# Substitutions in a minibinder against a bacterial polymerase beta domain

The binder covered a surface formed by a helix, a neighbouring strand and adjoining segments, where exposed hydrophobic side chains lay between acidic ones. This surface belonged to the target, a polymerase beta domain protein from candidate-phylum bacteria.

Target sequence: MTPTQVKELEKKVKEAVESDPDGKNISRIYLFGSFLHGDPKPDSDVDLLFESNKTFSLFQIVDIQDNLSRQLGRKVDLIPKDSLDKYIKDDVLSEAKKIYDNG

Starting binder, 88 residues: MEIEFKGEKHTLVRDDDISEATLRKNVGKIVVIPSNPKDVIKVVLYATDKGTLKAAAKDEKGEKVARQAARIFGLKYKYSPELKKYLQ

Computed backbone of the complex, before any changes:
């Protein structure tokens, strides 16, 4: 991704989180996967990890995911950072880019 | 919380309580996710000892929830319409 594309992504994510009823409980969001590596296809999904102040239900996660998808114009896959398998987690976190931080 | 539904026992898991531990404890049993007004069963989950999460859902949103549960918990997702009999 170019620096301009990253900044536009960050702006849209911030707007989506701030407009979401549960957005105040989201502390950080990270971009990872193919979209990060600068070779996304036109319809590539956006892979995001999140950290939160409280445990979200699966319905809440899907609601936030759908809101992000609408704002980004792409399918978003939103995953709790703490849910990653240990071996995948280390690789993902070493490459992940923080794009939202509420504190 | 357990209910008996159509002659079988089911563990009700509220939207904000489902976890890998709940699914692992109930392998081979039917786990349900009720709606957010209580008592309407929106999603049915069945975890196997082979790491598959079979599921059925009342609507497209419930199916997204089931798929995301499988992804979050590292299970292989399989939509299983035979579980629809436990919805409602």

However plausible, the structures and binding effects described here were computed, and none was measured. At each step, a script made substitutions in the running best. Residues belong to the binder unless identified as the target's.

## The second helix and nearby loop

Step 1 introduced K64->Y/R71->I/I72->F into the binder's second helix. K64 had formed a salt bridge with target D66, R71 had paired with target D47 and D77, and I72 had rested on target P80. Predicted affinity fell sharply. The model could not place the variant reliably, perhaps because two charges complementing the acidic surface were gone.

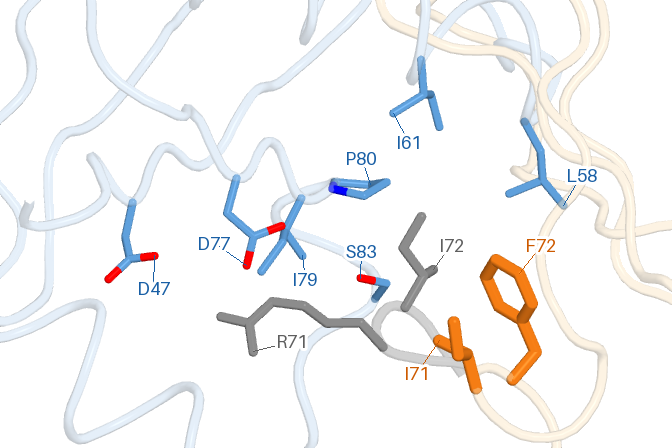
I72->F and R71->I overlaid on the earlier pose near target D47, D77 and P80, with old side chains gray, new ones orange and target residues blue. These views use one predicted model apiece and draw its polar contacts as dashes; the description keeps to bonds found in a majority of the models.

In step 2, D16->L/I18->K/V65->I altered two loop residues, which had grazed target S57 and contacted target L58 respectively, and a helix valine lying against target L58, F59 and V62. The result was a large predicted loss. No dependable pose emerged; charge or extra bulk beside target L58 may have been unfavourable.

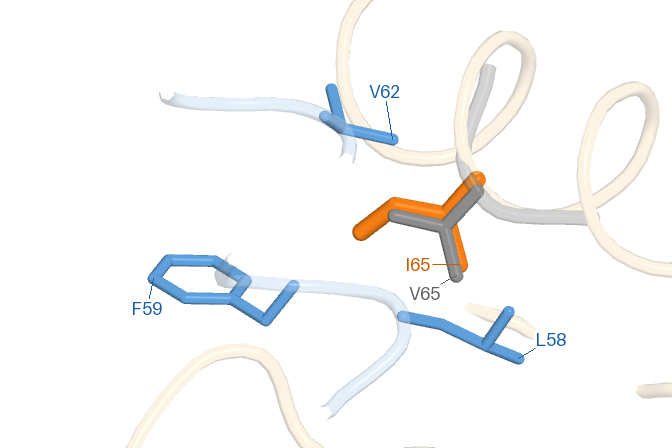
V65->I beside target L58, F59 and V62.

Step 3, D16->Y/K64->M/I72->M, replaced residues lying by target S57, D66 and P80, respectively. By the model, this variant was less likely to bind. Its placement was uncertain, though removing the lysine's salt bridge was a possible cause.

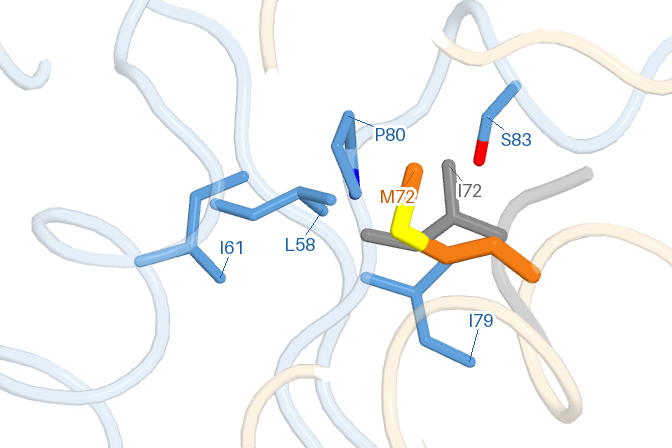
I72->M near target L58, P80 and S83.

Step 4 applied I3->V/S19->T/Q68->L to the still unchanged starting design. Only Q68 had a steady contact, a hydrogen bond to the backbone of target L78. Predicted affinity rose, and all three substitutions were carried forward. L68 settled against target L58 and I61, suggesting that nonpolar burial outweighed the hydrogen bond, although its effect was not isolated.

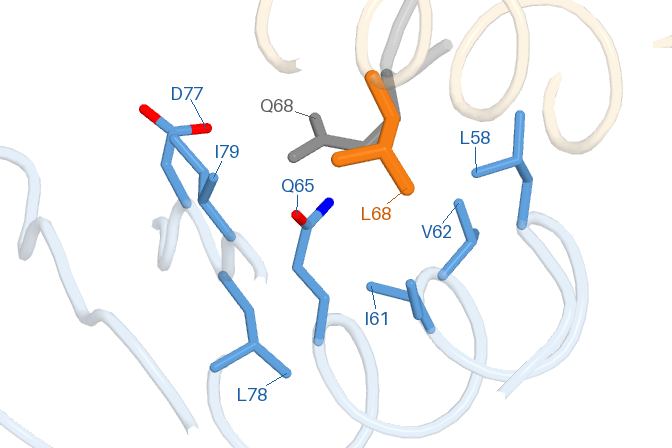
Q68->L among target L58, I61 and L78.

## Around target L58 and F59

Step 5 combined I18->D/T48->D/V65->I. I18 and V65 had both touched target L58, whereas T48 had no stable partner. Predicted affinity was lower. In a shifted pose, I65 retained the valine's partners, but D18 made no lasting contact, and V43 and K61 left target F59. Aspartate was probably a poor neighbour for the target's leucine.

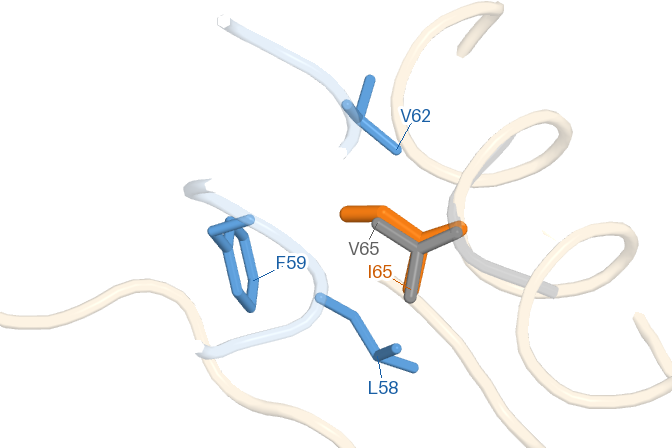
V65->I with target L58, F59 and V62.

E20->G/V43->Y, in step 6, changed a first-helix glutamate without steady contacts and a strand valine touching target F59. The pair was predicted to be damaging. Y43 lost that contact and G20 only brushed target S83. The ring may have fitted poorly, or glycine may have loosened the helix.

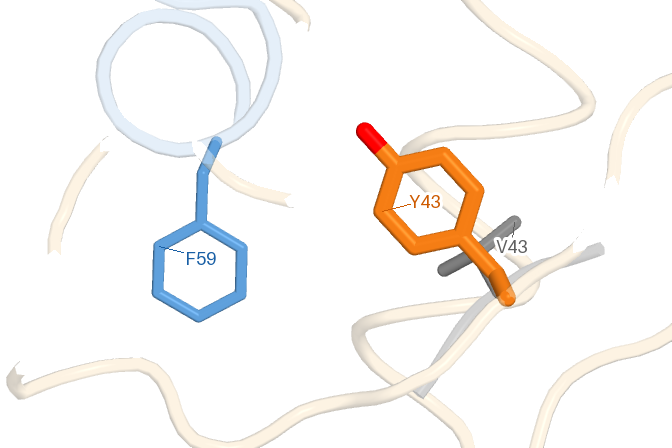
V43->Y and target F59.

Step 7 made D15->I/I72->Q, where D15 had no persistent contact in the running best and I72 lay against target P80 and S83. A predicted loss followed. Q72 kept both partners and I15 gained none, so the contacts did not explain it, though a polar amide may suit the proline ring less well.

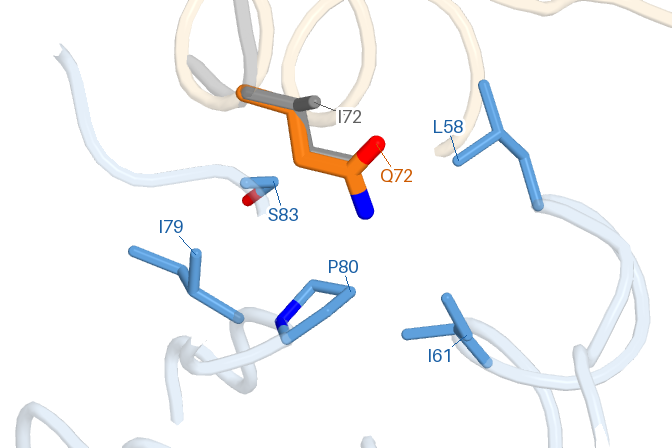
I72->Q beside target P80 and S83.

In step 8, I18->P/A57->E replaced the loop residue on target L58 and a strand alanine with no regular partner. This was predicted to be advantageous and became the running best. P18 touched target F59 and formed a backbone-to-backbone hydrogen bond with target L58. The pose shifted, bringing T19, E20 and L23 onto target T55, S83 and L58, respectively, while V43 and K61 left target F59 and V65 left target V62. Proline may have fixed the loop in a suitable shape, but a contribution from E57 could not be excluded.

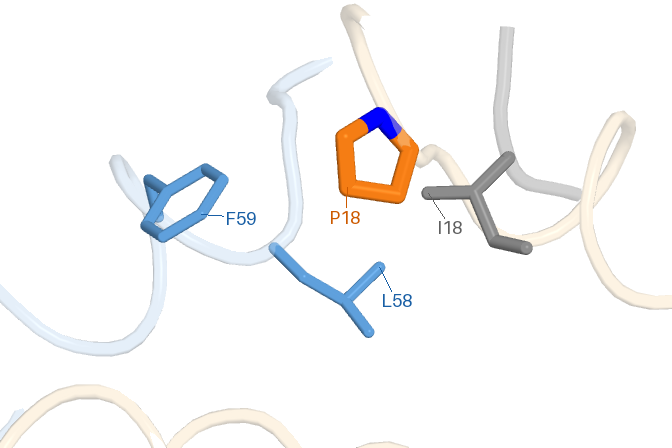
I18->P beside target L58 and F59.

## The helical face and its edges

Step 9, K64->R/I72->N, exchanged the lysine on target V62 and D66 and the isoleucine on target L58, P80 and S83. The model judged binding much less likely and found no reliable arrangement. Since arginine preserved the charge, the polar asparagine was a reasonable suspect, although either substitution could have contributed.

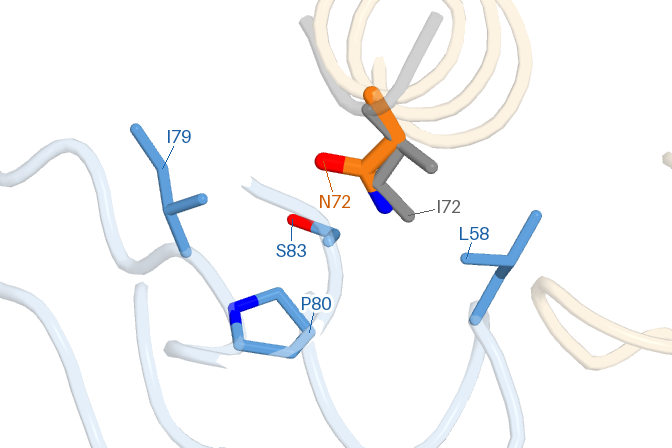
I72->N near target L58, P80 and S83.

Before step 10 introduced E20->N/V65->A, E20 had touched target S83, and V65 target L58 and F59. Predicted affinity fell. N20 lost its contact, A65 reached only target F59, and the shifted pose lacked the P18 hydrogen bond and the L23 contact. Alanine was perhaps too small to support the earlier arrangement.

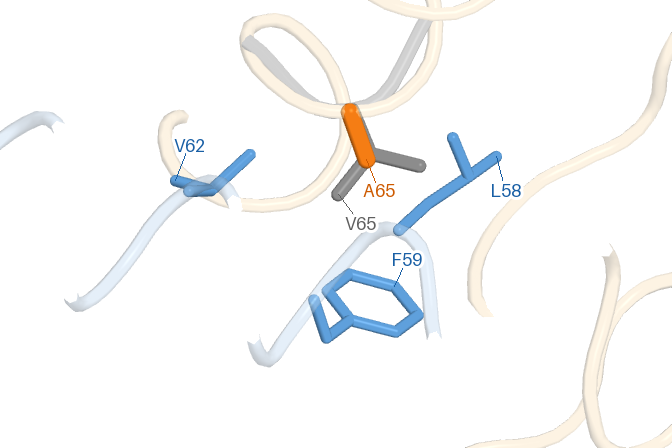
V65->A facing target L58, F59 and V62.

Step 11 tested D16->P/S35->E at two loop positions without lasting target contacts. The pair was predicted to be tolerated, with essentially no change, and was not retained. Neither new residue engaged the target, which probably explained the indifference.

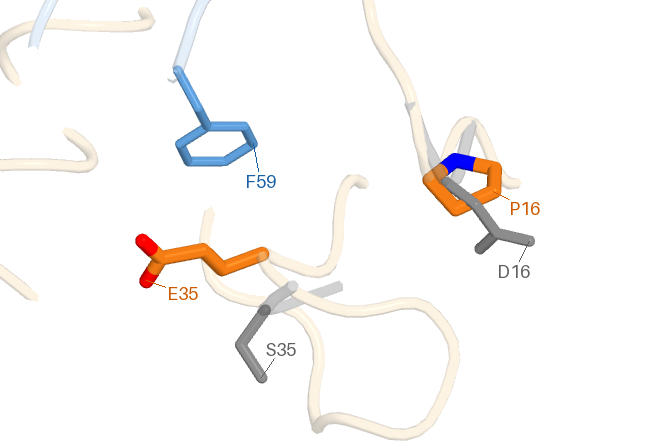
S35->E and D16->P, shown with target F59.

In step 12, V65->L/R71->L replaced the valine on target L58 and F59 and an arginine that hydrogen-bonded to target Q65, paired with target D77 and lay along target I79. Predicted affinity was far lower. No trustworthy pose was obtained. Leucine could not reproduce the arginine's polar bonds, and at position 65 it may have caused crowding.

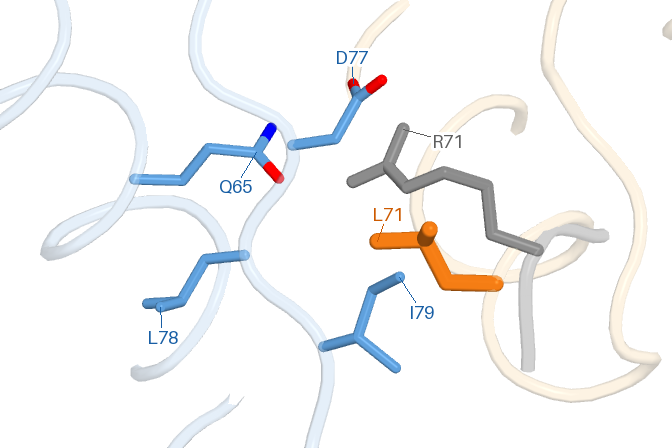
R71->L near target Q65, D77 and I79.

Step 13 made K64->R/L68->F, changing the partner of target D66 and the leucine nestled among target L58, I61 and V62. It brought a large predicted loss. R64 kept the salt bridge, while F68 reached target P80 and I72 lost target L58 and P80. Despite contacts gained elsewhere, the ring may have displaced its neighbour; arginine, also present in step 9, remained another suspect.

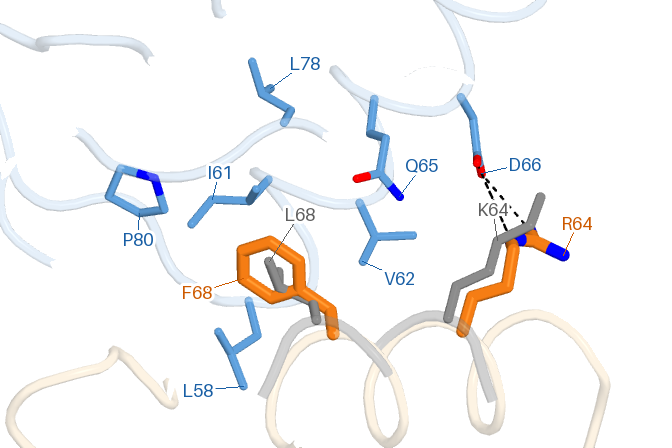
L68->F and K64->R with target L58, I61, D66 and P80.

T19->S/K61->L followed in step 14, where T19 had touched target T55 and K61 had formed a salt bridge with target D63. Predicted affinity dropped steeply. Both interactions disappeared as the pose moved, and L61 lay on target F59. The added hydrophobic contact apparently did not compensate.

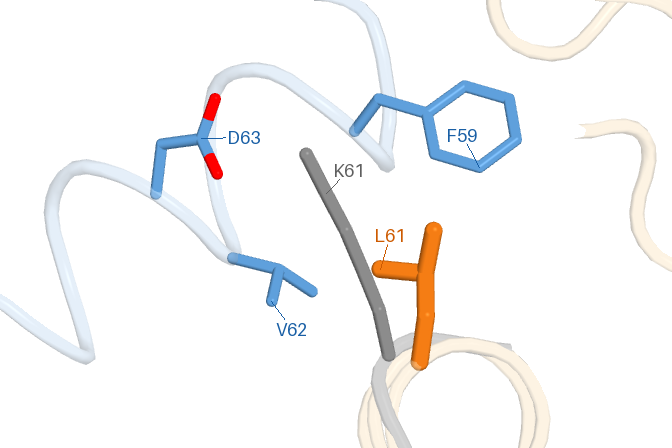
K61->L near target F59, V62 and D63.

Step 15, L68->A/I72->T, changed the two residues spanning the target from L58, I61 and V62 to P80 and S83. This was predicted to be severely damaging. A68 merely grazed target V62, T72 kept only target P80, and L23 left target L58, although P18 gained it. The smaller side chains probably left the hydrophobic surface poorly covered.

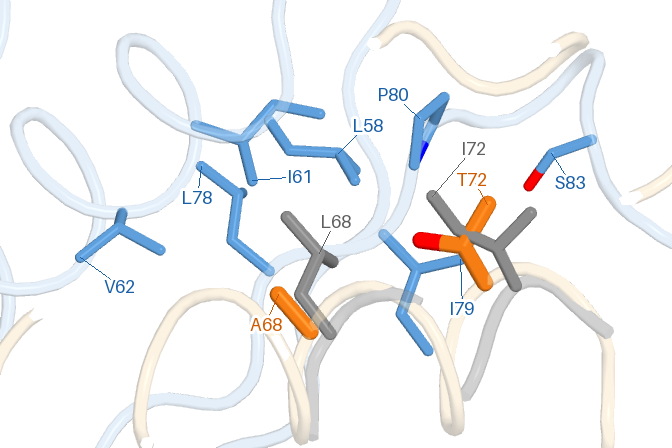
I72->T and L68->A opposite target L58, I61, V62 and P80.

Step 16 introduced P18->A/L23->A/R71->A. The first two residues had contacted target L58, and the arginine target Q65, D77 and I79. By the model, the variant was far less likely to bind. Its position was unresolved, plausibly reflecting some combination of a looser loop, reduced packing and a missing salt bridge.

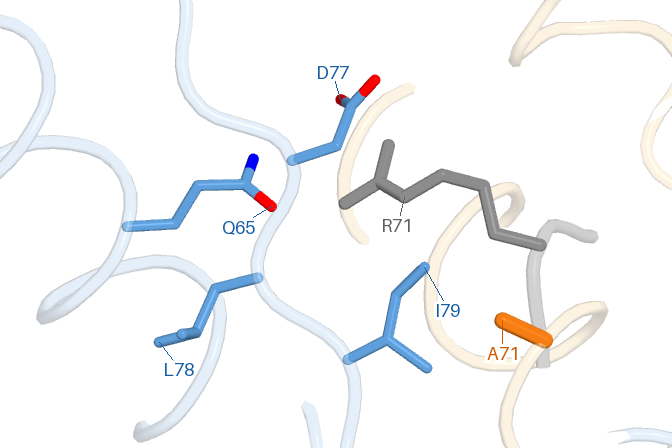
R71->A beside target Q65, D77 and I79.

## The strand and loop beside target F59

In step 17, S35->E/F73->L changed a loop residue and a second-helix residue, neither in steady contact with the target. A predicted gain made this the running best. E35 now lay against target F59, P18 gained target L58, and K61 and V65 reached target V62, while I72 left target L58. L73 had no stable target contact. Because S35->E had brought no gain alongside D16->P, L73 may have adjusted the binder's own packing, alone or together with E35.

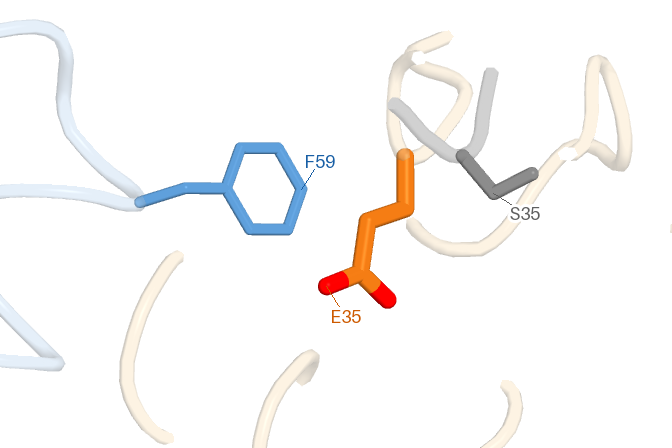
S35->E next to target F59.

Step 18, E8->K/I33->L, altered two strand residues, of which only I33 had consistently touched the target, at F59. Predicted affinity was about the same, and the running best stood. L33 kept that contact, V43 joined it, and K8 found no partner, suggesting that either aliphatic isomer served at position 33.

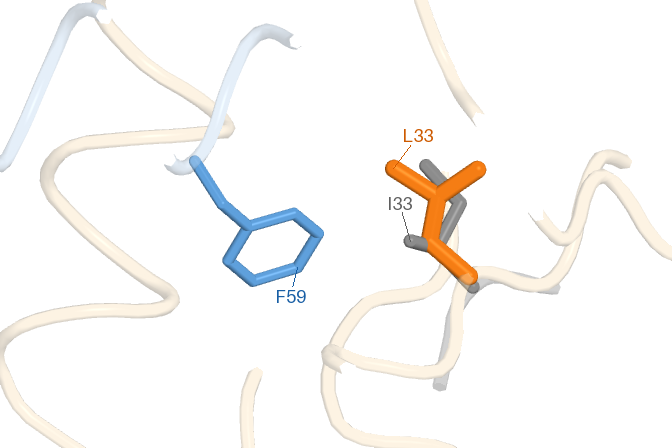
I33->L beside target F59.

## The interface as a whole

The best design overall came from step 17 and carried I3->V/I18->P/S19->T/S35->E/A57->E/Q68->L/F73->L. Its predicted affinity was far higher than that of the starting design, and its interface was modelled with confidence.

Final sequence: MEVEFKGEKHTLVRDDDPTEATLRKNVGKIVVIPENPKDVIKVVLYATDKGTLKAAEKDEKGEKVARLAARILGLKYKYSPELKKYLQ

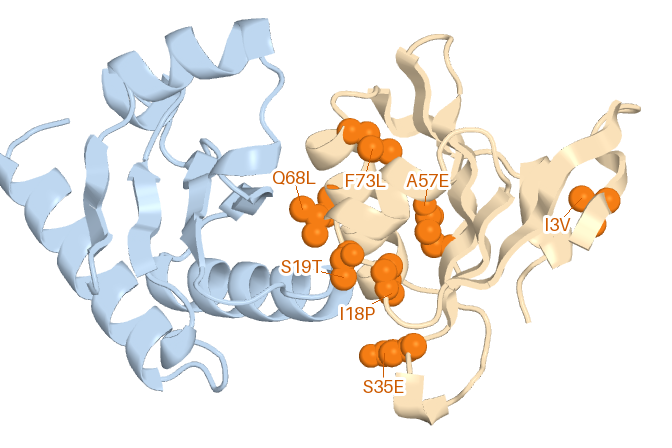
The final complex, with the target pale blue, the binder pale orange and side chains that differ from the start as orange spheres.

The predictions favoured medium-sized aliphatic side chains over the target's hydrophobic centre: V65 on target L58, F59 and V62, L68 on target L58 and I61, and I72 on target P80 and S83. Beside them, P18 supplied a backbone hydrogen bond to target L58, with L23 and an isoleucine or leucine at position 33 adding nonpolar cover. At the acidic rim, the preferred designs kept K61, K64 and R71 paired with target D63, D66 and D77, respectively.

Since substitutions always came in groups, the cautions for single positions are inferences. The predictions argued against removing those positive charges, exchanging K64 for arginine, placing a charge at position 18, resizing V65 or L68, or making position 72 polar or bulkier.